# Nanobody variants against a DUF3010 domain-containing protein

The target was a DUF3010 domain-containing protein from Gammaproteobacteria. Its binding site combined strands and loops near the start of the chain with loops and helices toward the end.

Target sequence: MKIFAVELKGKEANLCLLSLKQGMFSIPDCRSQKLVLSDAFDNQQMRQFQKSFQKLIEDYQVEHVVIKTRETRGKHAGSAESFKMETAIQLIADLDVTFISNADIKEKLKRNPLSVDFRGTGLRQFQENAFVAGYAFLSK

Starting nanobody (VHH) sequence: QLQLVESGGGLVQAGGSLRLSCTASGSTFAMGWFRQGPGKEREFVAYIWRDGRNTYYADSVKGRFTISRDNAKNTLYLQMNSLKSEDTAVYYCAAQRSVVDEEYVWGKGTRVTVSS

Co-folded model of the target and the binder:
């Protein structure tokens, strides 16, 4: 199974391509580490964001998308852009999307601590939260 | 260069048990077992991550085989119970050095024959 793990933060979608095949967990090469939605009031930019995301899904044959959730209310709530990006992803036809919370990630990692040194992954620092979410989703 | 040495293969009666071992010359992110029966392609058996907790099994062996590892000894184990004639194969140890590697390092294999 090949997945995109996604953290939606500010105006950015931080991406991490992950694979689990017969128990083999790996980080395949991916051309894009981030997508940006500069102006969510621009209809063309919203369509381009969705189209770019869909193109990545198709090109890498991604079977599933895992989105790390965020607060909807309060001073720590996610940005308006993050929810617009989330909606654009959810509306892609025939795409399986699952949501994983911070609480779910913490529970998974408490039972099964991360056995991977992030520095050895070759991922960019801003991808770490997406990586950890995807790792938690794929682990037992 | 990582090397894998399997041991513990042999002849066993159907319904019997056998334990395979594989010693690695260095640390790995994950290790597993594959097997190749007569006239068949190599197939997945079981896989385990370095944490010793993320374990994966082929449907044909679930409930009968148990994979484990001892990281202090760099050694992988496969406990095979309730053996069937269909389990007759050469069993290969495989290892993934790091999560960025998508190719296995392979051992030379150990033969298991299950007689009826």
């Amino acid at each position: 199974m090949k997945i995109f793990a996604v953290e939606l933060k500010g105006k950015e979608a931080n991406l991490c391509l992950l694979s689990l095949k017969q128990g083999m967990f790996s980080i395949p090469d991916c051309r894009s580490q981030k997508l940006v939605l500069s102006d969510a009031f621009d209809n063309q930019q919203m369509r381009q964001f969705q189209k770019s995301f869909q193109k990545l899904i198709e090109d890498y044959q991604v079977e599933h998308v895992v989105i790390k959730t965020r607060e909807t209310r309060g001073k720590h709530a996610g940005s308006a852009e993050s929810f617009k990006m989330e909606t654009a992803i959810q509306l892609i036809a025939d795409l399986d999307v699952t949501f994983i919370s911070n609480a779910d990630i913490k529970e998974k990692l408490k039972r099964n601590p991360l056995s991977v040194d992030f520095r050895g992954t070759g991922l960019r620092q801003f991808q770490e939260n997406a990586f950890v979410a995807g790792y938690a989703f794929l682990s037992k | 260069q990582l090397q894998l040495v399997e041991s513990g293969g042999g002849l066993v009666q159907a319904g019997g048990s056998l334990r395979l071992s594989c010693t690695a010359s260095g640390s790995t992110f994950a290790m597993g077992w594959f097997r190749q029966g007569p006239g068949k392609e190599r197939e997945f058996v079981a896989y385990i991550w370095r944490d010793g907790r993320n374990t994966y099994y082929a449907d044909s062996v679930k409930g009968r085989f148990t994979i484990s590892r001892d990281n202090a000894k760099n050694t992988l184990y496969l406990q095979m119970n309730s053996l069937k004639s269909e389990d007759t194969a050469v069993y290969y140890c495989a290892a993934q050095r790091s999560v960025v590697d998508e190719e296995y390092v392979w051992g030379k294999g150990t033969r298991v024959t299950v007689s009826s």

All structures here were modelled, so every effect on binding is a prediction rather than a measurement. Residues are numbered sequentially along each chain, not by an antibody scheme. Each mutant was made from, and compared with, the best design so far, called the baseline.

1. With R53D, the binder's predicted affinity for the target fell. Arginine had hydrogen-bonded to the backbone of target R111 and rested against N112, whereas aspartate only grazed target N112 and K140. Binder N54 gained a hydrogen bond to target N112, but binder V99 lost its backbone bond to target I27, and binder F29 and Y56 lost some hydrophobic contact. These wider disturbances may explain the decline.

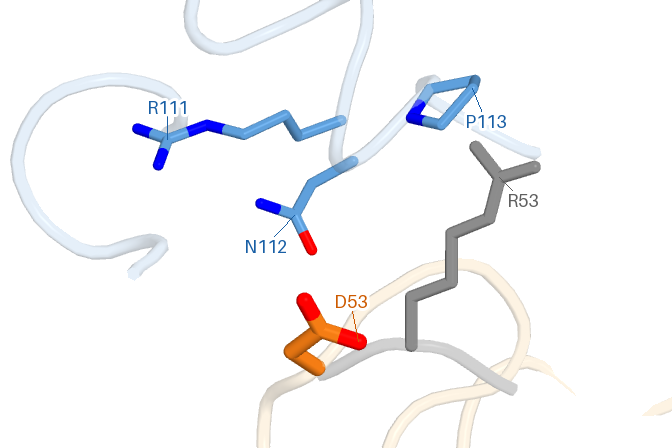
R53D beside target R111, N112 and P113, with the old side chain in gray, the new one in orange and target residues in blue. Only one of the repeated predictions is pictured each time, with dashes for its possible hydrogen bonds; some don't hold up in repeat predictions, and the text doesn't count them.

2. When the binder carried W49S and N54S, it was predicted to bind much less strongly. W49 had lain against target F25, Y135 and S139 and hydrogen-bonded to the G23 backbone, while binder N54 had touched target S139 and bonded to the K140 backbone. The mutant could not be placed reliably on the target. Losing the large indole ring was a plausible cause, although the two mutations were not separated.

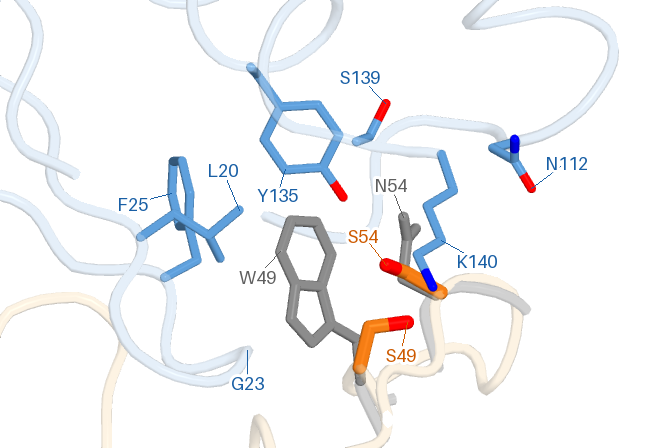
W49S and N54S overlaid on the baseline pose, near target G23, F25, Y135, S139 and K140.

3. The computed binding outcome for F29N with E103W, relative to the baseline, was a large loss. F29 had contacted the hydrophobic target residues F25 and V116, while binder E103 had only brushed target M24. No dependable binding arrangement emerged. Polar asparagine probably suited that patch poorly, but the bulky tryptophan could also have contributed.

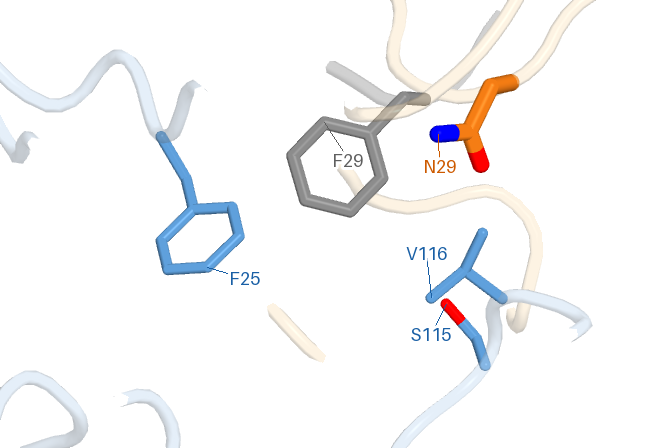
F29N beside target F25, S115 and V116.

4. Following Y56F, the target was predicted to be bound better than by the baseline. Both rings sat against target L20, G23 and K140, so the contacts alone did not explain the gain. Removing the hydroxyl may have spared the cost of partly burying a polar group that made no hydrogen bond to the target. Y56F was carried forward.

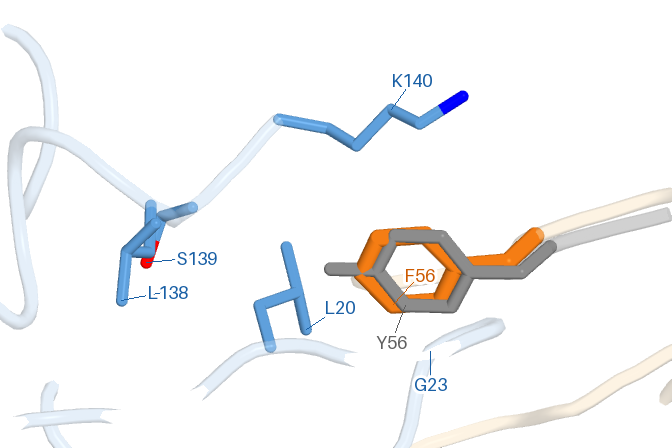
Y56F among target L20, G23, L138, S139 and K140.

5. As a result of A30S, a great deal of predicted affinity was lost. Neither alanine nor serine made steady contact with the target, but the hydrogen bond from binder R50 to the backbone of target S115 disappeared. The added hydroxyl may have acted indirectly on this baseline's binding loops, though the contacts did not show how.

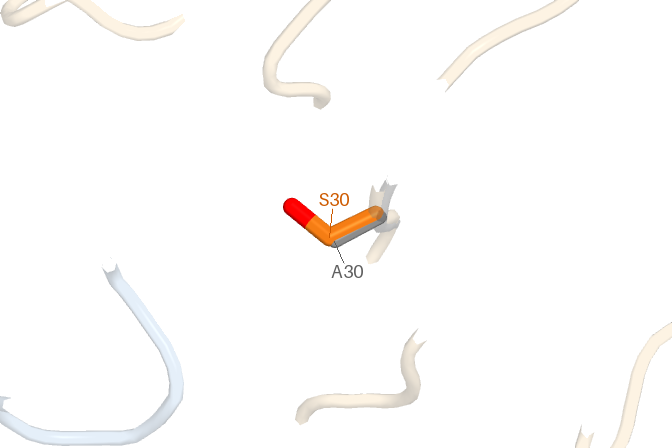
A30S, with the baseline binder overlaid on the mutant's pose and no target residue close enough to be drawn.

6. With T55V, modelled affinity dropped. The backbone of T55 had hydrogen-bonded to target K140, which valine scarcely reached, and binder R50 again lost its bond to target S115. Valine resembles threonine in shape but lacks its hydroxyl, which may have helped hold the binder's backbone in position.

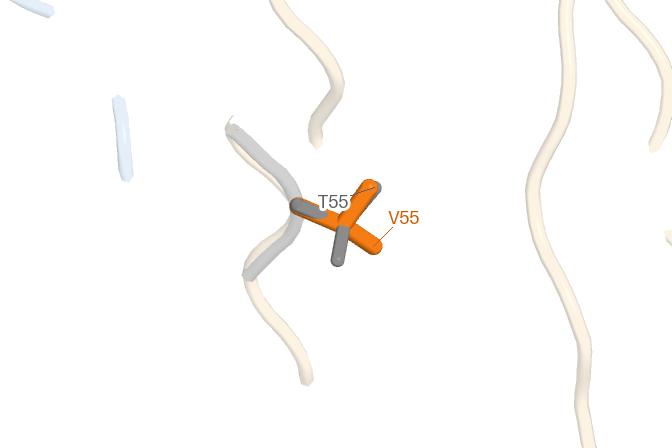
T55V, with no target residue near enough to be drawn.

7. Once N54E and T55W were introduced, the binder was expected to hold the target far less strongly. N54 had touched target N112 and S139, and both original residues had hydrogen-bonded to target K140. Glutamate found no lasting contact, while the new tryptophan settled against target L20, F25 and Y135 in a shifted pose. Binder D51 gained a hydrogen bond to target S115, but binder W49 and R50 lost theirs to the target backbone, and binder F29 left target F25. The added ring may have competed for surface already in use, though neither mutation was tested alone.

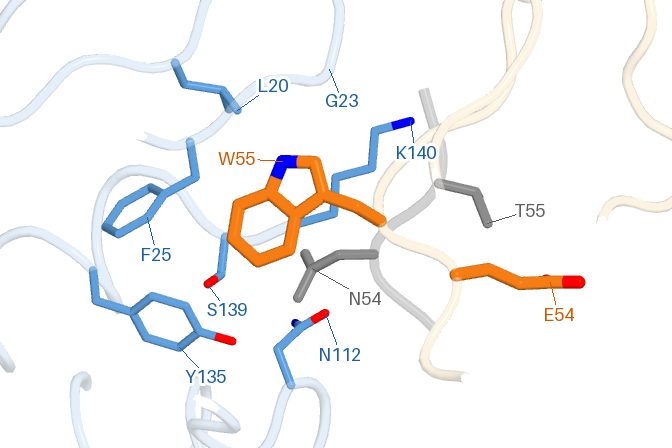
N54E and T55W near target L20, F25, N112, Y135, S139 and K140.

8. The predicted outcome for V99I was a large loss against the baseline. Isoleucine kept valine's contacts with target F25, I27 and V116, including the backbone-to-backbone hydrogen bond with I27. Elsewhere, binder R50 and R53 lost their bonds to the target backbone, and binder N54 parted from target S139. The extra methylene group may have overfilled a snug site and nudged the rest of the interface away.

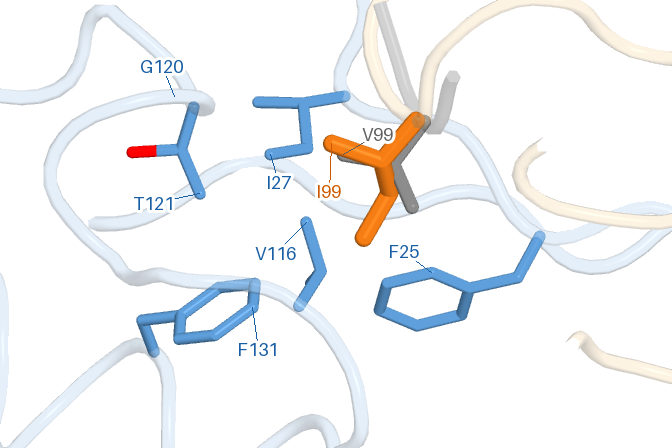
V99I among target F25, I27, V116, T121 and F131.

9. Following Y47H and Y104G, computed binding was worse than the baseline's. Histidine preserved the contacts with target G23 and M24 and added a hydrogen bond to the Q22 backbone. Glycine gave up the tyrosine's contact with target M24, and binder Q96 lost its contact with that methionine too. Reduced packing around it may have outweighed the new bond, but the share of each mutation was unknown.

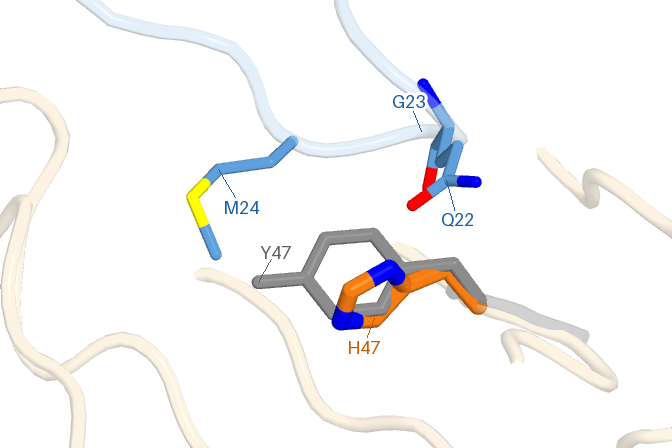
Y47H beside target Q22, G23 and M24.

10. As a result of R53G, much predicted affinity was gained. Glycine gave up arginine's hydrogen bond to the backbone of target R111 and only skimmed N112, while the neighbouring binder N54 gained a hydrogen bond to target S139. Since aspartate had done harm here, simply removing arginine was unlikely to be the explanation. Glycine allows backbone angles that other residues disfavor, which may have let the loop seat N54 better. R53G joined Y56F in the baseline.

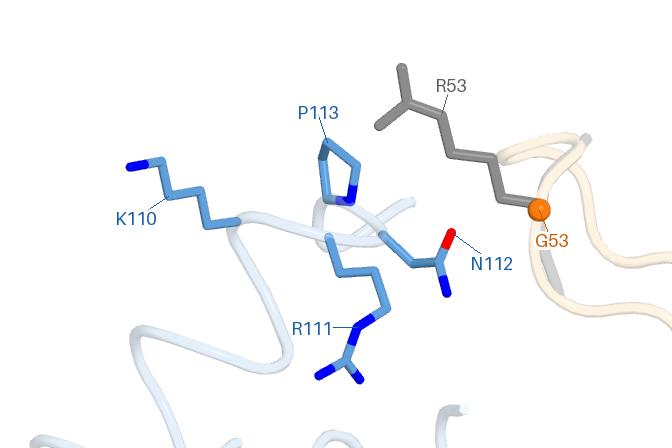
R53G near target K110, R111, N112 and P113.

11. With V99G, predicted affinity fell sharply. Valine's packing against target F25, I27 and V116 dwindled to glancing contact, and its backbone bond to I27 vanished. Binder V100 reached target I27, but binder E102 left target P28 and binder N54 lost its bond to target S139. Valine probably both filled the hydrophobic site and steadied the backbone pairing.

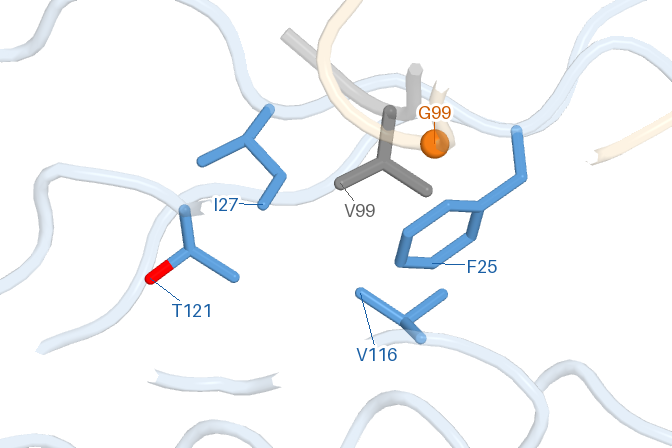
V99G beside target F25, I27, V116 and T121.

12. When W49Y was introduced, the binder was expected to bind far less strongly. Tryptophan had spanned target F25, Y135 and S139 while hydrogen-bonding to the G23 backbone, and with tyrosine the binder's placement became uncertain. Tyrosine is also aromatic and can donate a hydrogen bond, so the size and geometry of the indole appeared to matter.

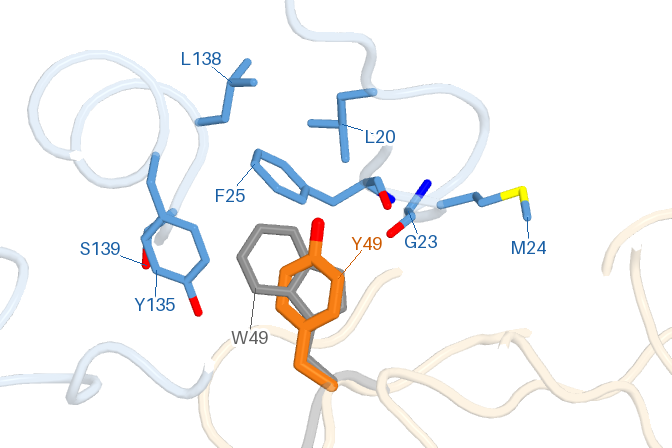
W49Y overlaid on the baseline pose, near target G23, F25, Y135 and S139.

13. For F29Y, the modelled binding outcome was a heavy loss. Tyrosine met target F25 and V116 just as phenylalanine had, leaving no explanation in the contacts. One possibility was that its hydroxyl lay in hydrophobic surroundings without a partner, the reverse of the change at binder position 56.

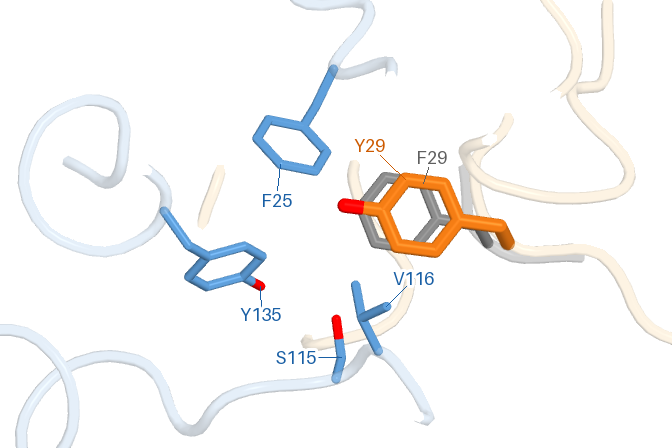
F29Y among target F25, S115, V116 and Y135.

14. Following V99D and V100Y, the target was predicted to be bound far more weakly than by the baseline. V99 had occupied the patch formed by target F25, I27 and V116, and binder V100 had leaned on target T121. The mutant yielded no trustworthy pose. Burying a charge in that patch would probably be costly, although the larger residue at position 100 may also have interfered.

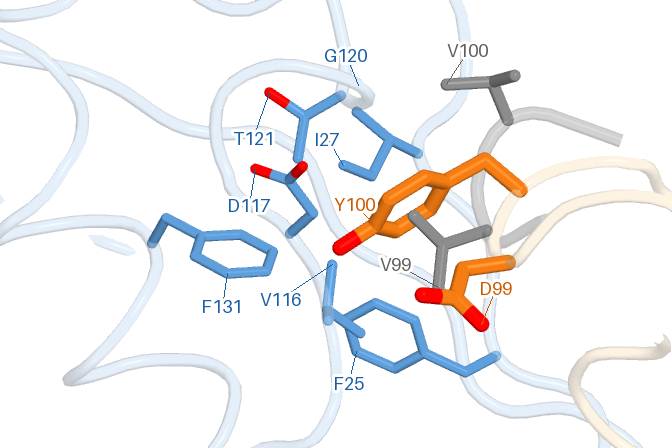
V99D and V100Y near target F25, I27, V116, G120 and T121.

15. As a result of A30S and Y104P together, predicted affinity was gained. Proline kept the tyrosine's contact with target M24, which the serine now touched lightly. Binder W49 gained contact with target L138, while binder N54 lost its hydrogen bond to target S139. A30S alone had been strongly unfavorable in an earlier baseline, so the rigid proline may have compensated for it, or the serine may have behaved differently in its new setting. Y104P was not tested alone, and both mutations were kept.

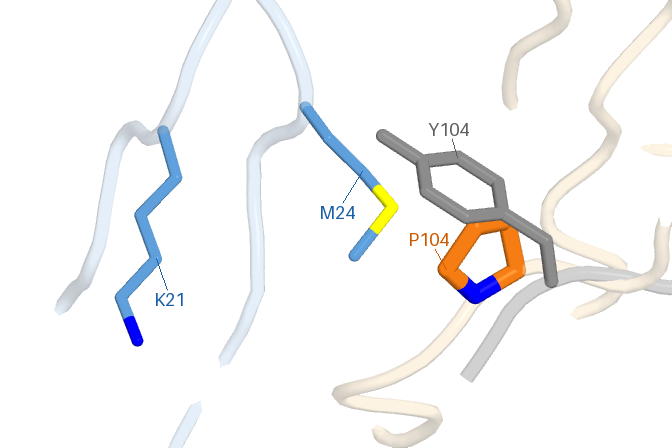
Y104P beside target K21 and M24.

The best design overall carried A30S, R53G, Y56F and Y104P. It was predicted to bind far better than the starting nanobody, and its interface was modelled with confidence.

Final sequence: QLQLVESGGGLVQAGGSLRLSCTASGSTFSMGWFRQGPGKEREFVAYIWRDGGNTFYADSVKGRFTISRDNAKNTLYLQMNSLKSEDTAVYYCAAQRSVVDEEPVWGKGTRVTVSS

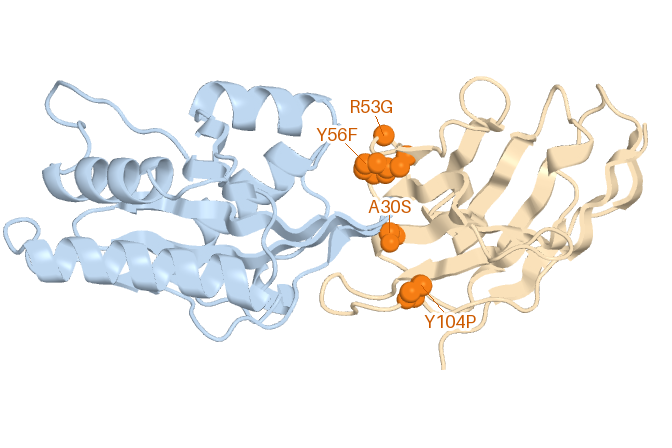
The whole final complex, with the target in pale blue, the binder in pale orange and the side chains that differ from the start as orange spheres.

The predictions favored closely fitted hydrophobic side chains around target F25: tryptophan at binder position 49, phenylalanine at 29 and valine at 99. Phenylalanine was also preferred at binder position 56, against target L20. Binder W49, R50, N54, Q96 and V99 supplied hydrogen bonds to the target backbone, while binder Y47, Q96 and P104 covered target M24. The preferred loop residues were glycine at 53 and threonine at 55, and serine at 30 was favored only in the design that also had proline at 104.

The models argued against tyrosine at binder positions 29, 49 and 56, aspartate at 53, and either enlarging or removing the side chain at 99. They also disfavored the mutants that reduced packing around target M24 or broke the hydrogen bond between binder R50 and target S115.